# Shaping a minibinder against a cyanobacterial DNA polymerase subunit beta

The surface this binder covers runs across the edge of a beta sheet and onto the helices around it, mixing hydrophobic patches with charged side chains, many of them acidic. It belongs to a protein from Cyanobacteriota annotated as DNA polymerase subunit beta.

The target sequence, which may represent a single domain: MTTEISDRTSNESHYRQIYHRLGTTPEQLAQFCQRWQIVELSLFGSILRDDFNMNSDVDLLVTFKPNHSWGLEFIQMREQLSTLFNRPVDLMTRQSIINSPNILRRENILDSAEVIYVQKLEFILSQES

The starting design, a helical minibinder of 63 residues: MGRYSKAKEIFVKLYKKYGKVDFEKFIEYLKEQGLVENMEDYYYIAAIIHNYKKKEKRKKRLQ

In silico complex, binder last:
Amino acid sequence: MTTEISDRTSNESHYRQIYHRLGTTPEQLAQFCQRWQIVELSLFGSILRDDFNMNSDVDLLVTFKPNHSWGLEFIQMREQLSTLFNRPVDLMTRQSIINSPNILRRENILDSAEVIYVQKLEFILSQES
Amino acid sequence: MGRYSKAKEIFVKLYKKYGKVDFEKFIEYLKEQGLVENMEDYYYIAAIIHNYKKKEKRKKRLQ
């Protein structure tokens, strides 16, 4: 009852606050992700916390479609995201964090990360039974 | 309750009961219930549901 009402309100408010902090819309972010063959994009770090401010970076975990390979384009992608968010962006693949030898950092990032974009229905259904 | 919270509630009940959810049929149902009216609704709900699934999978792995 009371918990359900708070949780319900928090979901709508939480995601709208996130996109307000990002300075973009779900549609604009989705268009970017589609151009770069991103299947999942997650936030972590200060943008999810109360200490987020005008000097904060945007920390991102990204997962790409299978069989893609980005070399120097990763730099372009980061710069385009920085322009989109009007903030410096730290862009990391989810796999690079999973492979990180820094156990504490790895677990903190993976536990706190919040998905903000996932690939349109066709890819999601192919991943689900 | 808000539309996105209601959509999540429906998903969670189905996921806990059956262990998997056919996303195409689920989204079609949400459209019929007026819970998804445009692409913005779709993207928010997809992210909320996917985040829930990933957190549930992590909890099981850590057990």

The binder's third helix made most of the starting contacts. Each design below was compared with the reference, meaning the best design up to that point. All structures and changes in binding were computed from models of the complex, and none was measured.

## 1. I27V

Binder Ile27, in the second helix, had no consistent contact with the target. Shortening it to valine was predicted to be harmless. Valine found no partner either, so the missing methyl group probably mattered little. Elsewhere, binder Glu40 lost its contacts with target Glu27. The starting design remained the reference.

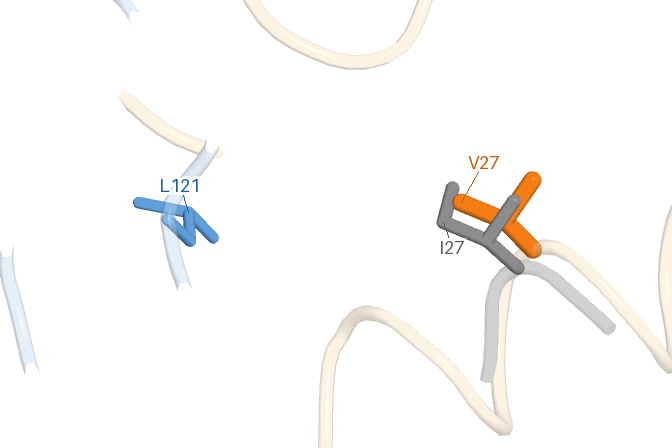
I27V near target Leu121, with the old side chain in gray, the new one in orange and target residues in blue. These views use one predicted model apiece and draw its polar contacts as dashes; the text goes by what most predictions agree on, which may be fewer bonds.

## 2. E24K

This edit reversed the charge of binder Glu24, another second-helix residue without a regular partner. Predicted affinity stayed about level, and the edit was set aside. The binder shifted, bringing Lys24 against target Ile124 and making further contacts with target Leu121, Glu122 and Leu125. Extra contacts alone did not make a better design.

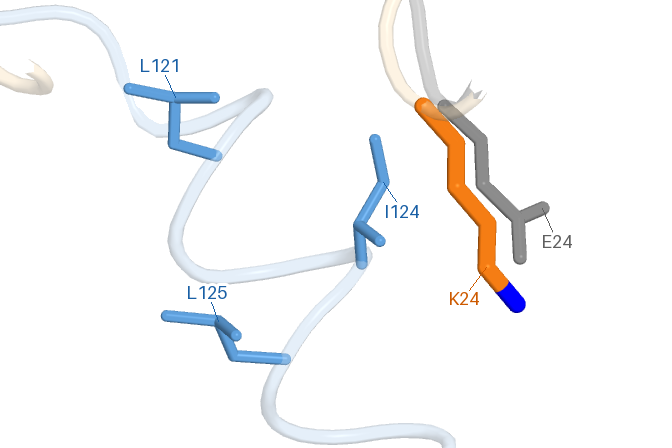
E24K with target Leu121, Ile124 and Leu125.

## 3. Y42V

In the third helix, binder Tyr42 rested against target Lys120. Valine was predicted to be tolerated in its place, and the reference stood. The smaller residue no longer reached the target, which suggests that the ring's contact was dispensable. Meanwhile, binder Tyr44 picked up packing with target Arg16, and binder Arg3 moved near that same positive charge.

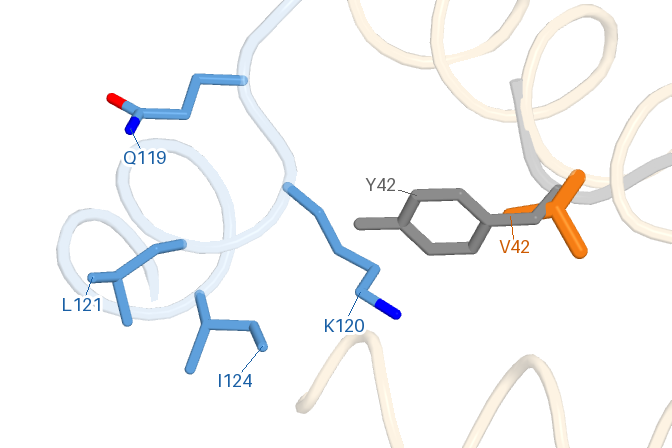
Y42V beside target Gln119, Lys120, Leu121 and Ile124.

## 4. M1I

Isoleucine replaced the binder's first residue, a methionine with no lasting hold on the target. The edit was predicted to be neutral and was not kept. Ile1 was just as unengaged, as might be expected at a loose chain end.

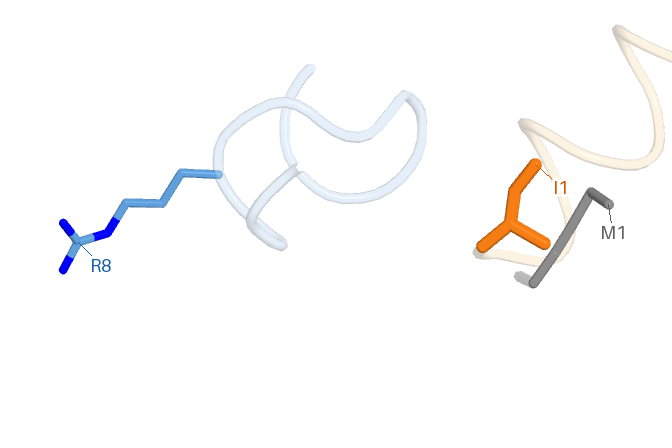
M1I near target Arg8.

## 5. N51Q

Binder Asn51 lay against target Glu114 and Val115 and hydrogen bonded to the Val115 backbone. Lengthening it to glutamine was predicted to be harmful, so asparagine stayed. The edited binder could not be placed reliably, leaving its contacts unknown. One plausible reason is reach: a strand's backbone is a fairly rigid partner, and an extra methylene could push the amide out of hydrogen-bonding position.

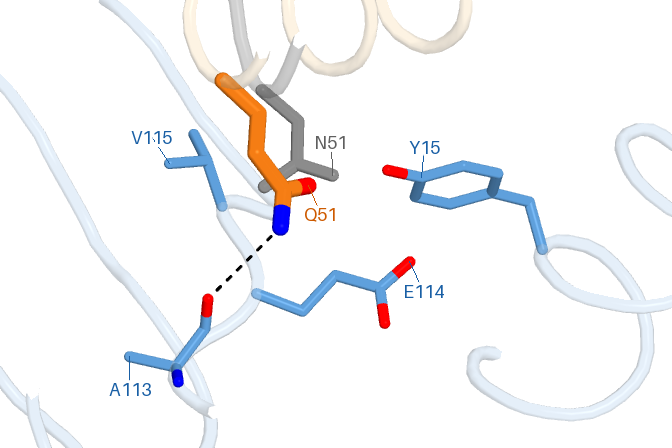
N51Q with target Tyr15, Ala113, Glu114 and Val115.

## 6. E40Y

Binder Glu40 used its backbone to hydrogen bond to target Glu27, although this put their negative side chains close together. With tyrosine here, predicted affinity decreased, and the edit was dropped. The modelled complex was too uncertain to explain why. A bulky ring may fit poorly near the start of the third helix, outweighing any relief from charge repulsion.

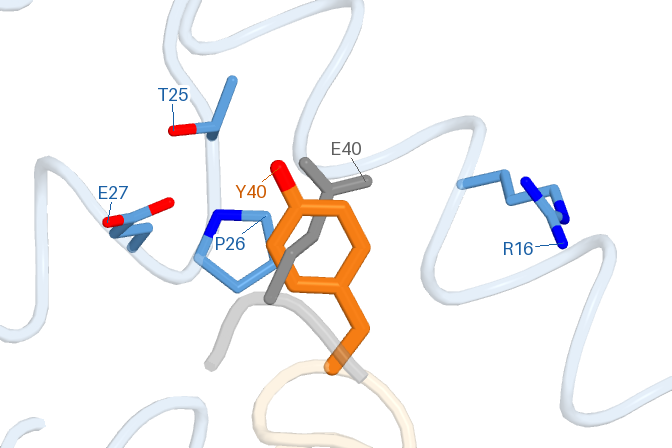
E40Y on the binder, near target Arg16, Thr25, Pro26 and Glu27.

## 7. K54R

Binder Lys54 formed a salt bridge with target Glu40, touched target Val115 and sat near the positive target Arg94. The change to arginine was predicted to be advantageous, and this design became the reference. Arg54 kept the salt bridge and packed against Arg94 instead of Val115. Flat guanidinium groups can stack despite their like charges, which may explain why arginine suited this spot.

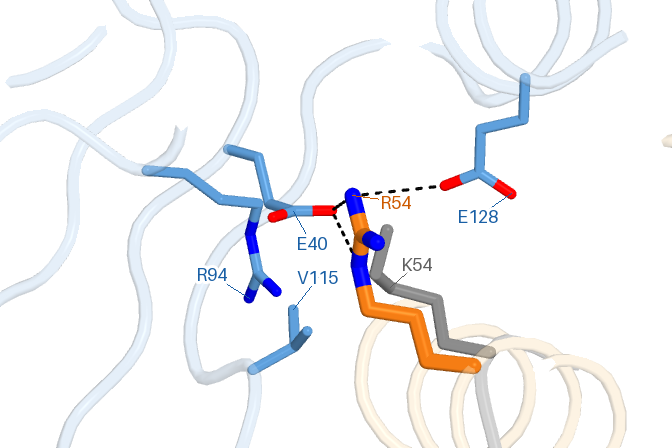
K54R among target Glu40, Arg94, Val115 and Glu128.

## 8. E24N

In the new reference, binder Glu24 lay near the similarly charged target Glu122. Neutral asparagine left predicted affinity essentially unchanged and was not adopted. Asn24 had no regular target partner, while binder Ser5 gained a backbone hydrogen bond to target Glu12. With negative, positive and neutral residues all faring alike, charge at position 24 seemed unimportant.

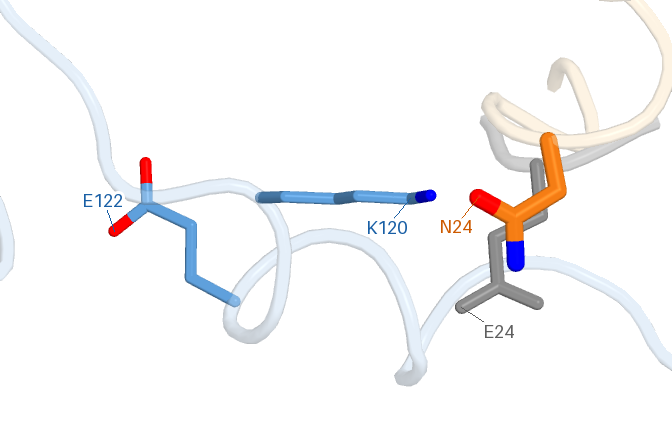
E24N near target Lys120 and Glu122.

## 9. H50A

Binder His50 hydrogen bonded to target Glu40 and pressed against target Val115, Val118 and Ile124. When it was cut back to alanine, predicted affinity increased, and the edit joined K54R in the reference. Ala50 gave up the hydrogen bond but still met Val115 and Val118. A methyl group may suit this hydrophobic patch better than a larger, polar ring, whose hydrogen bond need not repay the cost of shedding water.

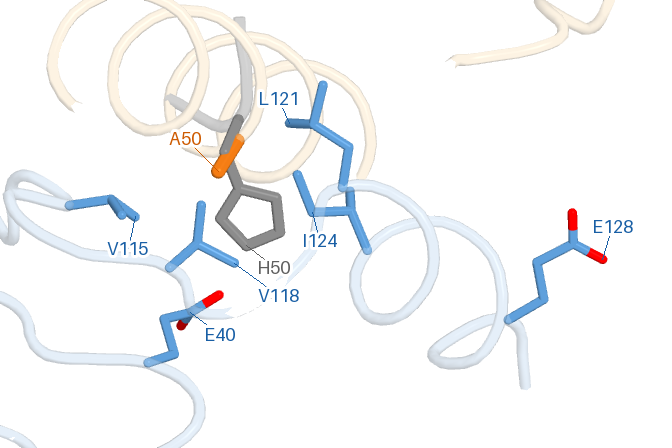
H50A with target Glu40, Val115, Val118 and Ile124 among its neighbors.

## 10. Y44I

The ring of binder Tyr44 contacted target Tyr15, Tyr19 and Pro26. Swapping it for isoleucine was predicted to be helpful, and the edit was carried forward. Ile44 held on to Tyr15 and Pro26 but not Tyr19. Binder residues 3 to 5 gained backbone hydrogen bonds to target Glu12, while binder Glu40 lost a salt bridge to target Arg16. The more compact hydrophobic side chain may have let the binder settle more comfortably.

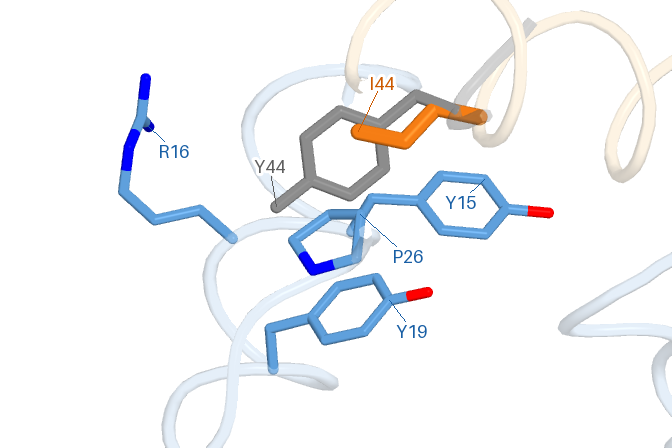
Y44I facing target Tyr15, Arg16, Tyr19 and Pro26.

## 11. K53L

Binder Lys53 leaned on target Leu125. Leucine at this position was predicted to be advantageous and entered the reference. It met both Ile124 and Leu125 on the target, probably covering these nonpolar residues better than a flexible chain with a charged tip. Other contacts shifted too: binder Ala47 traded target Val115 for target Tyr15, and binder Phe11 came away from Leu125.

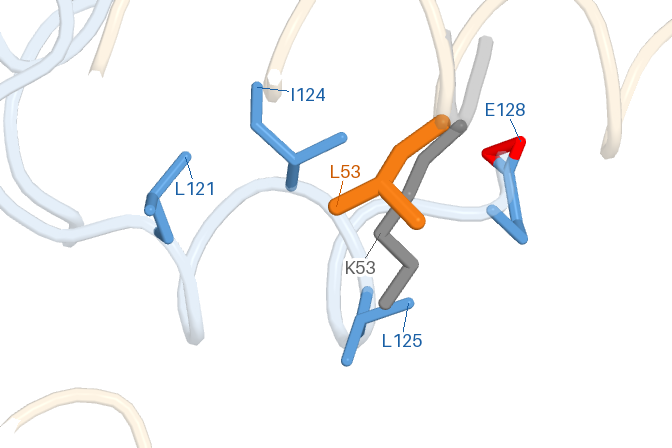
K53L alongside target Leu121, Ile124, Leu125 and Glu128.

## 12. Y4K

In the first helix, binder Tyr4 sat against target Glu12. Lysine was predicted to be harmless but no improvement, so tyrosine remained. Lys4 still touched Glu12 and hydrogen bonded to it through the backbone. No salt bridge appeared, which may be why the opposite charge brought no benefit.

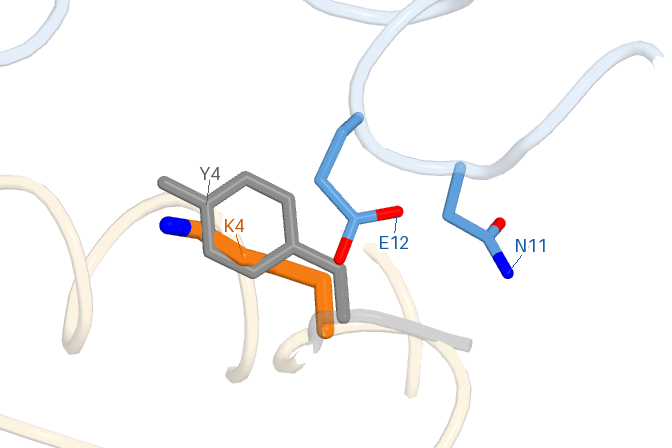
Y4K next to target Asn11 and Glu12.

## 13. Y15R

The binder's own Tyr15 only grazed target Leu125. An arginine here made no appreciable difference to predicted affinity, and the reference was retained. Arg15 was equally peripheral, which probably explains the indifference. A salt bridge appeared elsewhere, between binder Arg61 and target Glu107, without evident effect.

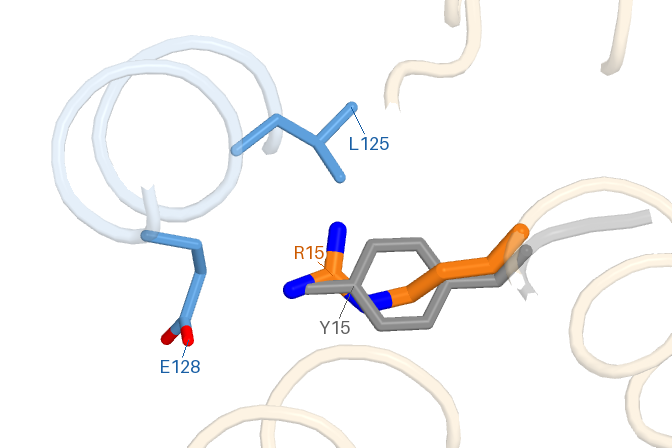
Y15R on the binder, near target Leu125 and Glu128.

## 14. Y43W

Binder Tyr43 nestled among target Pro26, Glu27, Ala30 and Tyr117 and hydrogen bonded to target Gln34. The larger tryptophan was predicted to be tolerated, though it was not kept. Of those partners it retained only Ala30 and Tyr117. Other changes may have compensated, since binder Ala47 regained target Val115 and the charge of binder Glu40 no longer lay near target Glu27.

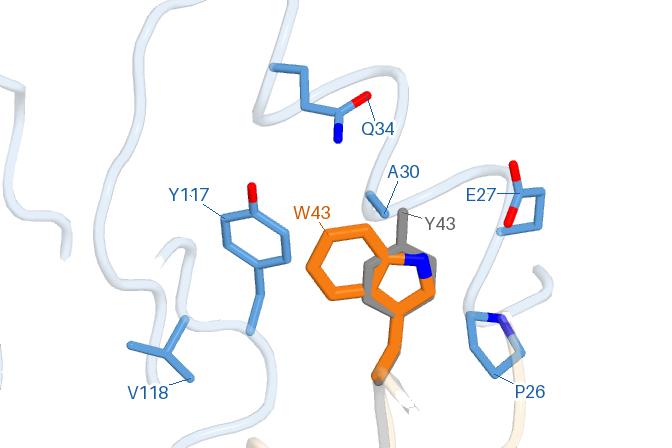
Y43W among target Pro26, Glu27, Ala30, Gln34, Tyr117 and Val118.

## 15. G2S

Binder Gly2, just ahead of the first helix, brushed target Glu12. Predicted affinity held steady with serine, and the reference did not change. Ser2 merely skimmed target Ser10, Asn11 and Glu12, apparently too lightly for its hydroxyl to matter.

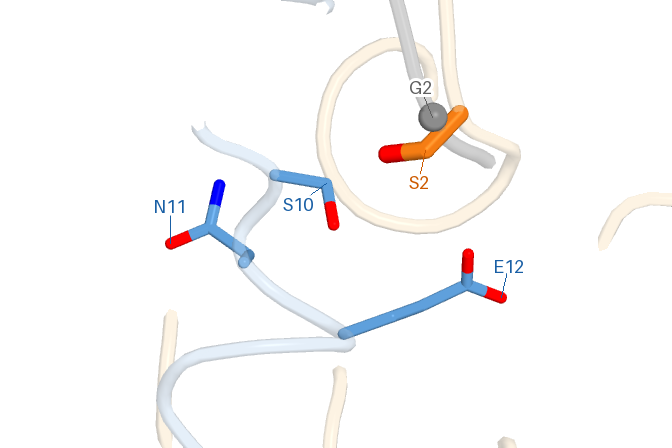
G2S near target Ser10, Asn11 and Glu12.

## 16. R58P

Late in the third helix, binder Arg58 formed salt bridges with target Glu107 and Asp111 and lay across target Leu110. Proline was predicted to be damaging, so arginine stayed. Pro58 kept none of these contacts, and binder Lys57 lost its hydrogen bond to the backbone of target Gln127. Proline both removes the charge and tends to disrupt helices, and either effect could have contributed.

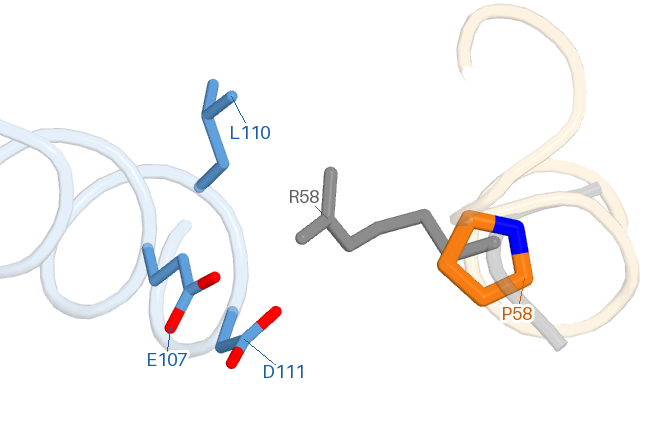
R58P opposite target Glu107, Leu110 and Asp111.

## 17. L53I

Binder Leu53 covered target Ile124 and Leu125. Exchanging it for its isomer, isoleucine, was predicted to be harmless, with no gain to displace the reference. Ile53 reached the same residues. Together with K53L, this suggests that hydrophobic character mattered more here than where the side chain branched.

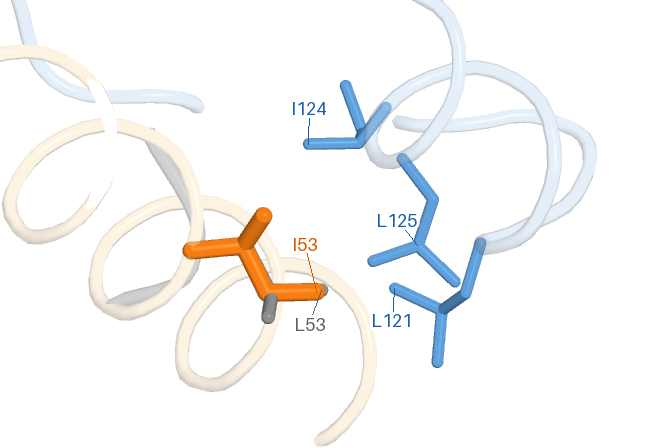
L53I beside target Leu121, Ile124 and Leu125.

## What this target wants from a binder

The best design overall was Y44I+H50A+K53L+K54R, with a large predicted improvement over the start and a confidently modelled interface.

Its sequence: MGRYSKAKEIFVKLYKKYGKVDFEKFIEYLKEQGLVENMEDYYIIAAIIANYLRKEKRKKRLQ

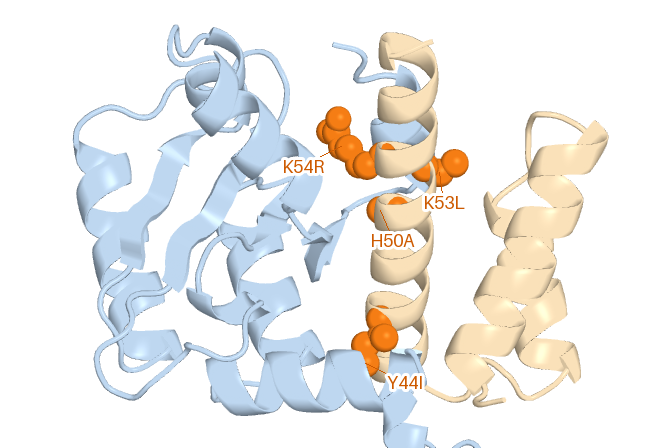
The whole final complex, with the target in pale blue, the binder in pale orange and the side chains of Y44I+H50A+K53L+K54R as orange spheres.

The predictions favor an interface carried by the binder's third helix, with nonpolar side chains sized to the surface beneath them. They prefer isoleucine to tyrosine at binder position 44, against target Tyr15 and Pro26, and a small alanine at 50, over target Val115 and Val118. At 53, either leucine or isoleucine suits target Ile124 and Leu125. Position 43 accepts tyrosine or tryptophan.

Around that packing, the favored polar residues are Asn51, hydrogen bonded to the backbone of target Val115, Arg54, paired with target Glu40, and Arg58, paired with target Glu107 and Asp111.

The predictions argue against lengthening binder Asn51 to glutamine, replacing binder Glu40 with tyrosine, or putting proline at 58. The edits tried at binder positions 1, 2, 4, 15, 24, 27 and 42 made little difference. The expected gains lie on the contact face of the third helix, where a good match in size and chemistry appears to be worth more than simply touching more of the target.